Q: The target is the putative HTH-type transcriptional regulator YdfH, from Alphaproteobacteria.

Its sequence is: MAEKQTRVGDAYARLKEDIRSNLMPPGFQAPEPEIAERLGMSRTPVREALIRLEAEGLVELIPRRGARVLPIKAEDMQEIYQILTALEPDAAAGLAARRPSAEELAPLRRATDEMAAALEVGDLDLWAAADDRFHITLLELHGNRRMYAFVSSLFDQAHRARIVTLRLRELPVRSTQEHREILDRLAAGDVEGTRSVFRQHRERAARELLKLLENYRLPQL

The starting minibinder is: NEVETAAARFIIASRNYERVYRRFRRSKSGNSKRNYRWILRGVKREYKKELKNLIYQIKQYIKSKR

Predicted starting complex, target first:
């Protein structure tokens, strides 16, 4: 029982990371036995992991053909960004109100430093990973576990979209600067400034993503 | 137009193929290298599919200009 639960969790985590990072992009398809062989597991824990991924909308299970990675529709991205824009600025403002110490903010500062370093060498994968870590860490520091659980799958989809669309546009210089500004406002305990800058950051990101999907006539990613 | 859409999809697939290939080349452990080789086969298939579609759309565009 415990060993089976560990294997299901391991299969789920490994497959989800490959999907999130776009190593397995939309349309990627493989038979369940092939997936099990690659993971070094029997088919039972792999099938259970795939059922969880299907329930989250990341794959579809196709009888006798295996699993196929699902795309993200443009209207889904619009709704996701609406929710994130409504919730994240208030979470950031709440964190600012606690007047977090430099030590509490160190993980966010490391993430912004990693974004800047990734930008210097043009490594968009490292940039996207640092961006994702900034947002996840901010929600963790905010401390509302229900909010984190509620939006974590939305972060996954935003990350998937970012990985893909960073290849279709210029380097994210503006976004990197915005993350630094958010961090500076957090460090100053500037509640309304933090809320405002974070909201503008998400609104700009949403506008740029949706405009890009429209310009290229990409109804899904 | 359809050519622009196909081009964007091809760019996405091409860049992803390049990403996976780099991770395969940089892998140190045998398990990691086998995993990326397996992923690479699937990503290469998607790359070829998108290239074929782009070529098709370009041919249709040229044909429509006659």
């Amino acid at each position: 029982m415990a060993e089976k639960q560990t294997r299901v969790g391991d299969a789920y985590a490994r497959l989800k990371e490959d999907i999130r990072s776009n190593l397995m992009p939309p349309g990627f398809q493989a038979p369940e036995p092939e997936i099990a062989e690659r993971l070094g597991m029997s088919r039972t824990p792999v099938r259970e992991a795939l059922i969880r991924l299907e329930a989250e909308g990341l794959v579809e299970l196709i009888p006798r053909r295996g699993a196929r990675v699902l795309p993200i529709k443009a209207e889904d991205m619009q709704e996701i960004y609406q929710i994130l824009t409504a919730l994240e600025p208030d979470a950031a403002a709440g964190l600012a109100a606690r007047r977090p110490s430099a030590e509490e903010l160190a993980p966010l500062r490391r993430a912004t430093d990693e974004m800047a370093a990734a930008l210097e060498v043009g490594d968009l994968d490292l940039w996207a990973a640092a961006d994702d870590r900034f947002h996840i860490t901010l929600l963790e520091l905010h401390g509302n576990r229900r909010m984190y659980a509620f939006v974590s799958s939305l972060f996954d989809q935003a990350h998937r979209a970012r990985i893909v669309t960073l290849r279709l546009r210029e380097l994210p210089v503006r976004s990197t600067q915005e993350h630094r500004e958010i961090l500076d406002r957090l460090a100053a305990g500037d509640v309304e400034g933090t809320r405002s800058v974070f909201r503008q950051h998400r609104e700009r990101a949403a506008r740029e993503l949706l405009k890009l999907l429209e310009n290229y006539r990409l109804p899904q990613l | 137009n359809e050519v622009e859409t196909a081009a964007a999809r091809f760019i996405i697939a091409s860049r992803n193929y390049e990403r996976v290939y780099r991770r395969f080349r940089r892998s140190k452990s045998g398990n990691s290298k086998r995993n990326y080789r397996w992923i690479l086969r699937g990503v290469k298939r998607e790359y070829k599919k998108e290239l074929k579609n782009l070529i098709y759309q370009i041919k249709q565009y040229i044909k429509s200009k006659r």

A: All the structures and effects discussed here are computed predictions rather than measurements, so real binding may differ.

Q: The first round is W38H. What does that tryptophan touch, and how does histidine do?

A: W38, on the binder's second helix, lies against the target's M24, F28, A30, E34, I35 and R38, and hydrogen-bonds to E34. The mutation is expected to reduce affinity sharply. The variant cannot be placed reliably on the target, so its contacts are unknown. Histidine is probably too small and polar to cover this broad, partly hydrophobic patch.

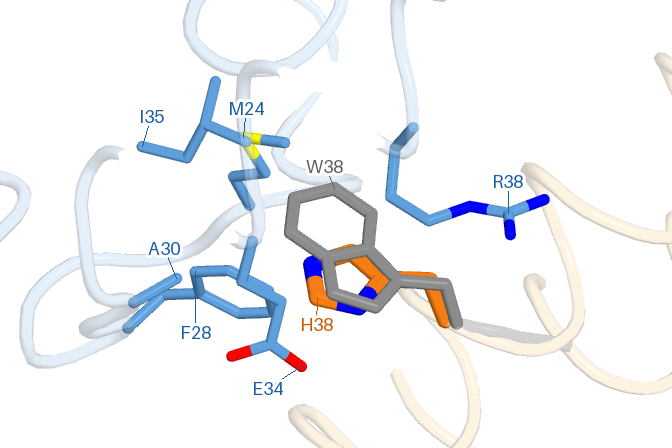
W38H is overlaid on the starting pose, with the old side chain gray, the new one orange, and target M24, F28, A30, E34, I35 and R38 blue. The close-ups each come from a single predicted structure, whose polar contacts are dashed; the text goes by what most predictions agree on, which may be fewer bonds.

Q: What about N31R?

A: N31, also on the binder's second helix, makes no lasting contact with the target. Predicted affinity stays about level, so the starting design remains the baseline, the best design so far. The arginine sits near the target's R14, another positive charge, and elsewhere binder V20 meets target L23, with no evident net benefit.

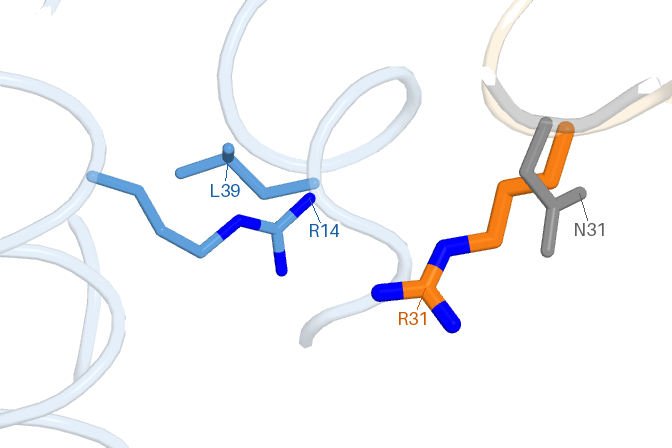
N31R is shown with target R14 and L39.

Q: And E4L, on the first helix?

A: Binder E4 only grazes the target's N215 and Y216. With leucine, the design is predicted to bind about as well, and the mutation is not kept. Leucine does rest against target Y216, but that contact seems to add little.

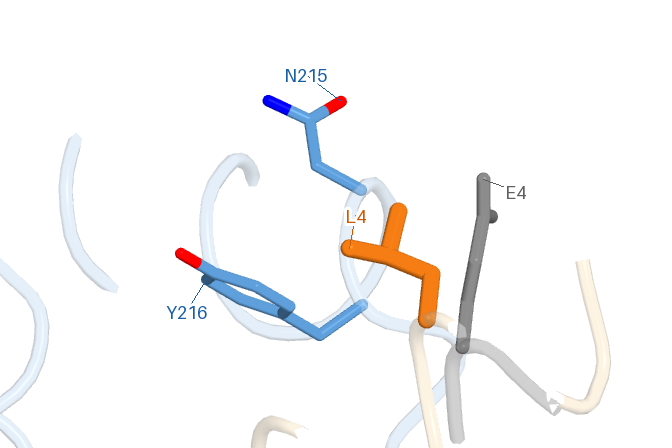
E4L is shown beside target N215 and Y216.

Q: What happens with V43R?

A: V43, on the binder's second helix, sits against the target's P25 and F28. This variant is predicted to bind far more weakly and is set aside. No dependable bound arrangement emerges. A long, charged side chain likely fits poorly where a compact valine meets nonpolar rings.

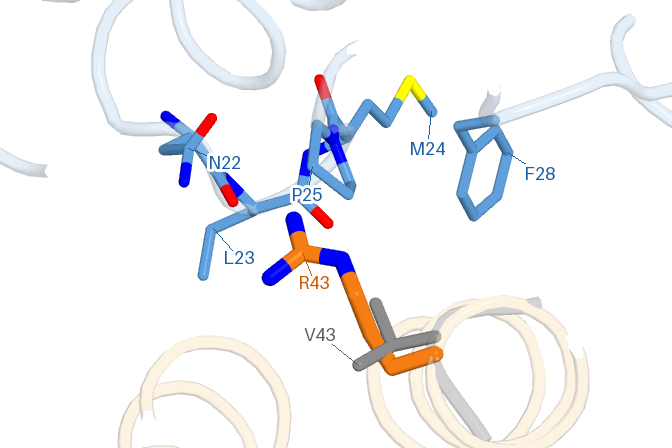
V43R is overlaid on the starting pose among target N22, L23, M24, P25 and F28.

Q: How does N35Y fare?

A: N35, on the binder's second helix, just brushes the target's R38. Tyrosine is expected to enhance affinity greatly, and this variant becomes the baseline. Y35 hydrogen-bonds to target D18 and lies against D18, R38 and L39, so its ring plausibly fills space that asparagine leaves open.

The first helix adjusts too. Binder R15 gains a salt bridge to target D125, while binder N16 meets target P25 and trades its hydrogen bond with the backbone of target N22 for another to that residue. Binder R19 loses a hydrogen bond to the backbone of target S21 and is no longer close to target R167.

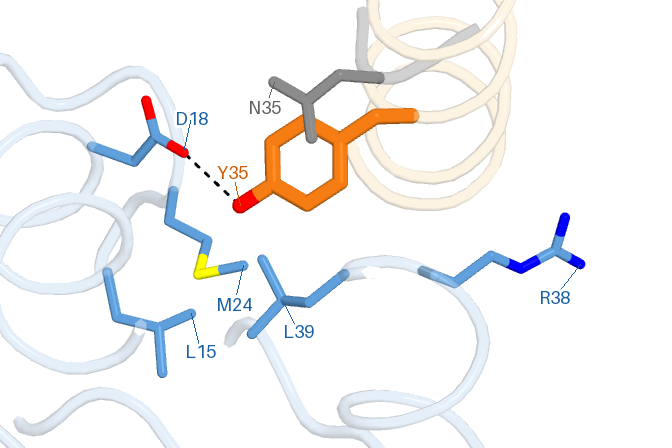
N35Y is shown with target L15, D18, M24, R38 and L39.

Q: What does R41K do on that baseline?

A: R41, on the binder's second helix, is near the like charge of the target's R38. Expected affinity hardly moves, and arginine stays. Lysine has no persistent target contact, which suggests that any repulsion it relieves is minor.

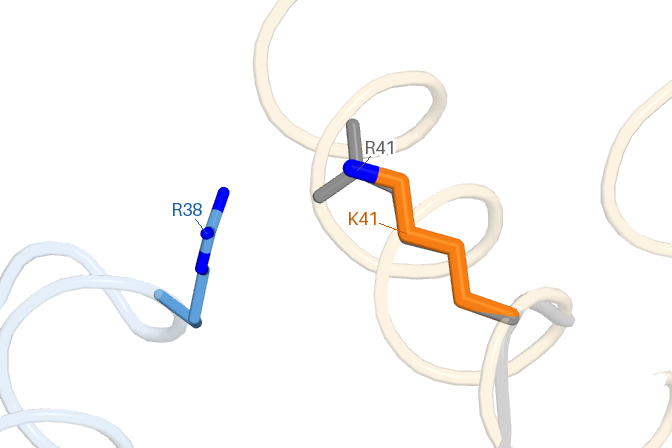
R41K is shown beside target R38.

Q: And Y36F?

A: Binder Y36, next to the new tyrosine, also touches target D18 and hydrogen-bonds to it. The phenylalanine variant is predicted to bind worse, so Y36 is retained. Without its hydroxyl, the ring only skims the target's D18 and L23. The missing hydrogen bond is the likely cost, even though binder R19 regains its bond to the backbone of target S21.

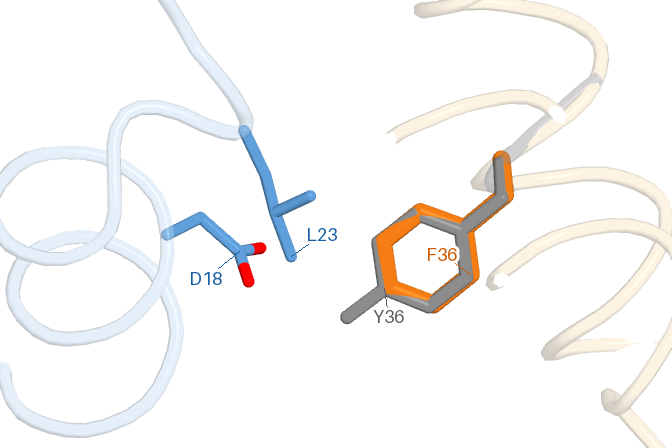
Y36F is shown with target D18 and L23.

Q: The next round is R15A. How does it turn out?

A: R15, on the binder's first helix, forms a salt bridge with target D125 but also presses against the positively charged target R167. The alanine variant is predicted to bind more tightly and becomes the baseline. A15 still touches R167, with neither the salt bridge nor the charge conflict. Relief from repulsion or crowding may outweigh the lost bridge, although binder R19 now comes near R167 again, so charge may not be the whole explanation.

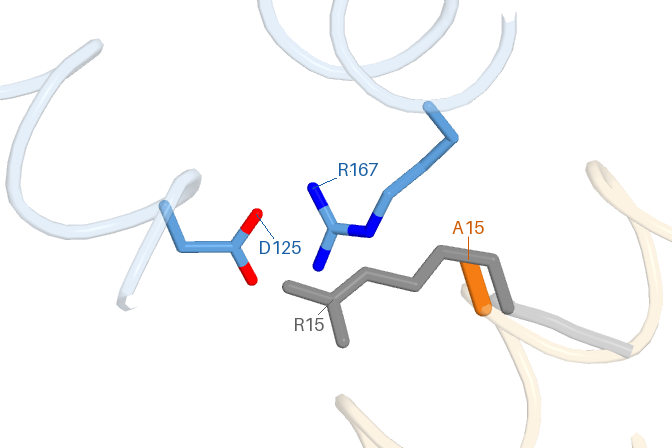
R15A is shown with target D125 and R167.

Q: Back at position 4, what about E4A?

A: In this baseline, binder E4 has only a glancing contact with target Y216. No real change in affinity is expected, and glutamate stays. Alanine touches Y216 just as lightly, suggesting that the acidic side chain contributes little.

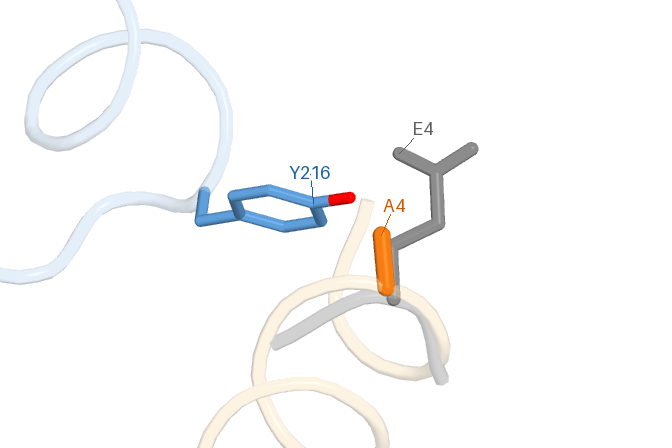
E4A is shown beside target Y216.

Q: What comes of G42F?

A: G42, on the binder's second helix, has no consistent contact with the target. The mutation is expected to enhance affinity, and it joins N35Y and R15A in the baseline. Phenylalanine lies across the target's P25, G27 and F28, while binder W38 gives up its contact with target M24. The ring probably buries nonpolar surface that glycine cannot reach, and replacing glycine may also steady the helix.

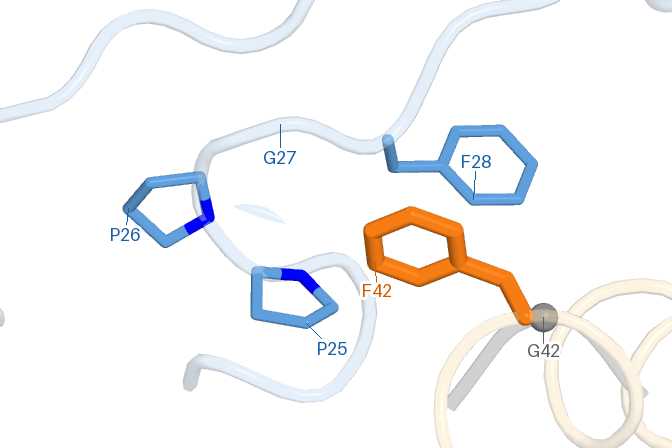
G42F is shown with target P25, P26, G27 and F28.

Q: How about T5L?

A: T5, on the binder's first helix, hydrogen-bonds to the backbone of target Y216. The variant is predicted to bind much like the baseline and is not carried forward. Leucine loses the bond but leans on target L218, perhaps an even trade.

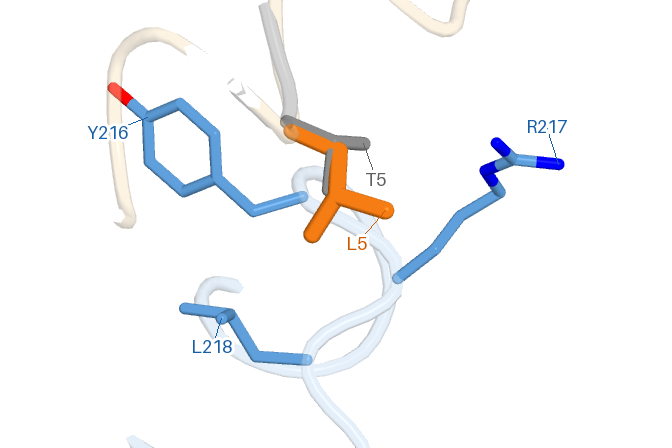
T5L is shown with target Y216, R217 and L218.

Q: E4R reverses a charge. What follows?

A: Binder E4 is at the edge of the target's N215 and Y216. Predicted binding is essentially unchanged, and the baseline stands. Arginine settles against target Y216, as leucine does. With acidic, basic, small and hydrophobic residues all comparable, this position appears to be peripheral.

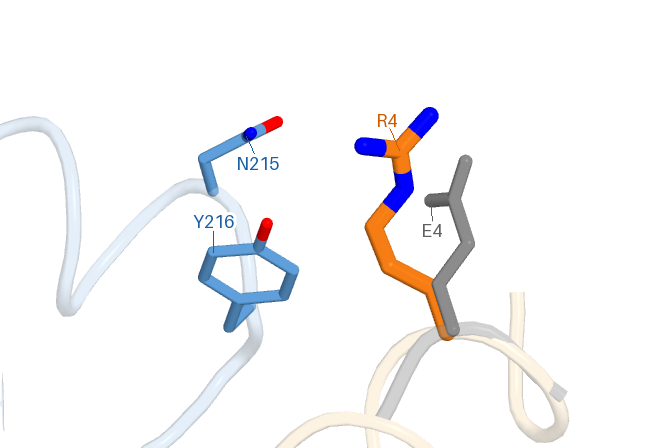
E4R is shown beside target N215 and Y216.

Q: And the opposite reversal, R9E?

A: R9, on the binder's first helix, makes only faint contact with target L218 in this baseline. The mutation is expected to leave affinity about where it is, so it is not adopted. Both the glutamate and binder A8 now rest against L218, apparently to little effect.

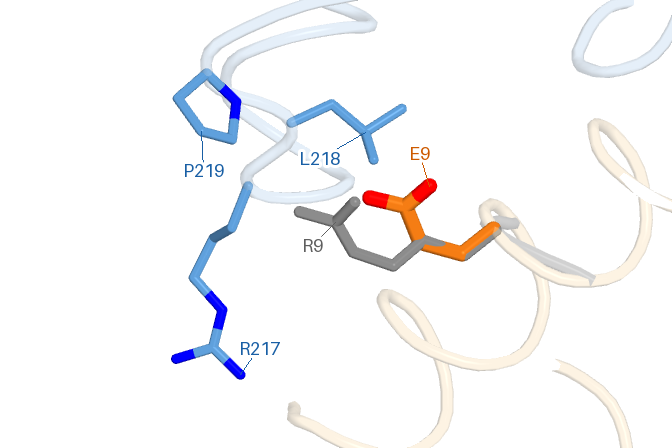
R9E is shown with target R217, L218 and P219.

Q: What does Y35Q do?

A: Binder Y35 hydrogen-bonds to target D18 and contacts the target's D18, R38 and L39. With glutamine, the design is predicted to bind more weakly, so tyrosine stays. Q35 keeps the hydrogen bond and the contact with target R38, but loses the close fit against D18 and L39. This suggests that the ring's bulk matters beyond the hydrogen bond, which also fits the weaker prediction for asparagine.

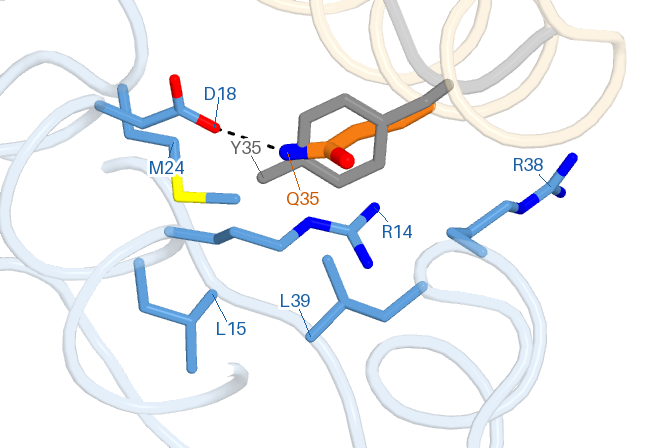
Y35Q is shown among target R14, L15, D18, M24, R38 and L39.

Q: How does F42I compare with the baseline?

A: Binder F42 spans the target's P25, G27 and F28. Isoleucine is expected to reduce affinity and is passed over. It reaches only F28, although binder W38 recovers its contact with target M24. Hydrophobicity alone seems insufficient here, since a broad, flat ring covers surface that both isoleucine and glycine miss.

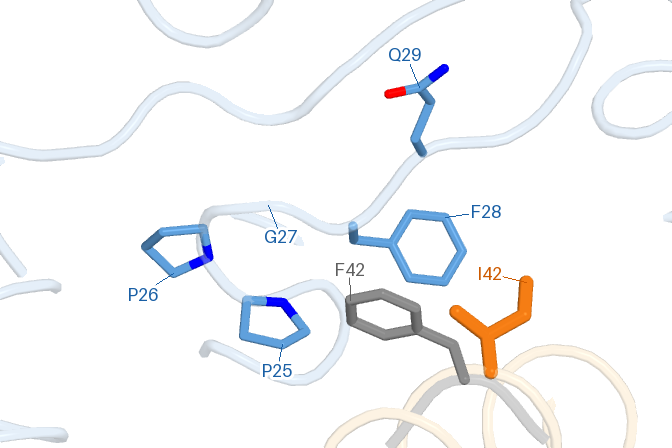
F42I is shown with target P25, P26, G27, F28 and Q29.

Q: What about R41H?

A: Binder R41 still sits near the target's R38. The histidine variant is predicted to bind neither better nor worse, leaving the baseline as it is. Like lysine, histidine makes no stable contact, so this position probably contributes little.

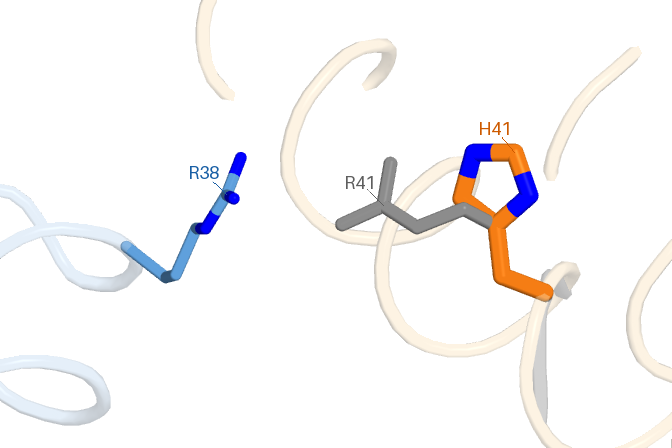
R41H is shown beside target R38.

Q: And I11D?

A: I11, on the binder's first helix, lies against the target's R167 and L168. Expected affinity is about the same, and isoleucine is retained. Aspartate keeps only a light touch on L168. The contacts do not explain why that loss is tolerated.

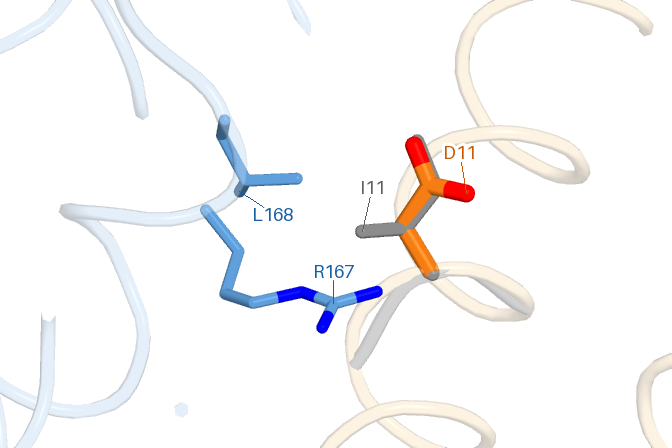
I11D is shown with target R167 and L168.

Q: Which design ranks highest overall?

A: The one carrying R15A, N35Y and G42F. It is predicted to bind far better than the starting design, and its interface is modelled with confidence.

Its sequence is: NEVETAAARFIIASANYERVYRRFRRSKSGNSKRYYRWILRFVKREYKKELKNLIYQIKQYIKSKR

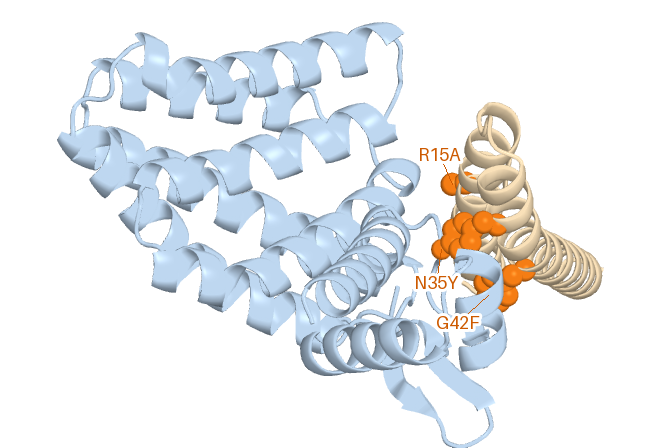
The whole final complex has the target in pale blue and the binder in pale orange, with the side chains from R15A, N35Y and G42F as orange spheres.

Q: So what does this target want from a binder?

A: The predictions favor an aromatic face on the binder's second helix. W38 covers the target patch around F28, A30, E34 and I35, and F42 spans target P25, G27 and F28. Binder Y35 and Y36 both hydrogen-bond to target D18, with the ring apparently important at 35 and the hydroxyl at 36. Binder position 43 suits a compact, nonpolar valine against target P25.

On the first helix, they favor alanine over arginine at position 15, facing target R167. Binder A8 and I12 meet the hydrophobic surface around target L168, binder N16 hydrogen-bonds to target N22, and binder R19 pairs with target D125, though no round tests these directly. Binder positions 4, 5, 9, 11, 31 and 41 tolerate the mutations tried without a predicted gain.

The changes to avoid in the binder, by these predictions, are smaller side chains in place of the rings at 35, 38 and 42, loss of the hydroxyl at 36, and arginine at 15 or 43.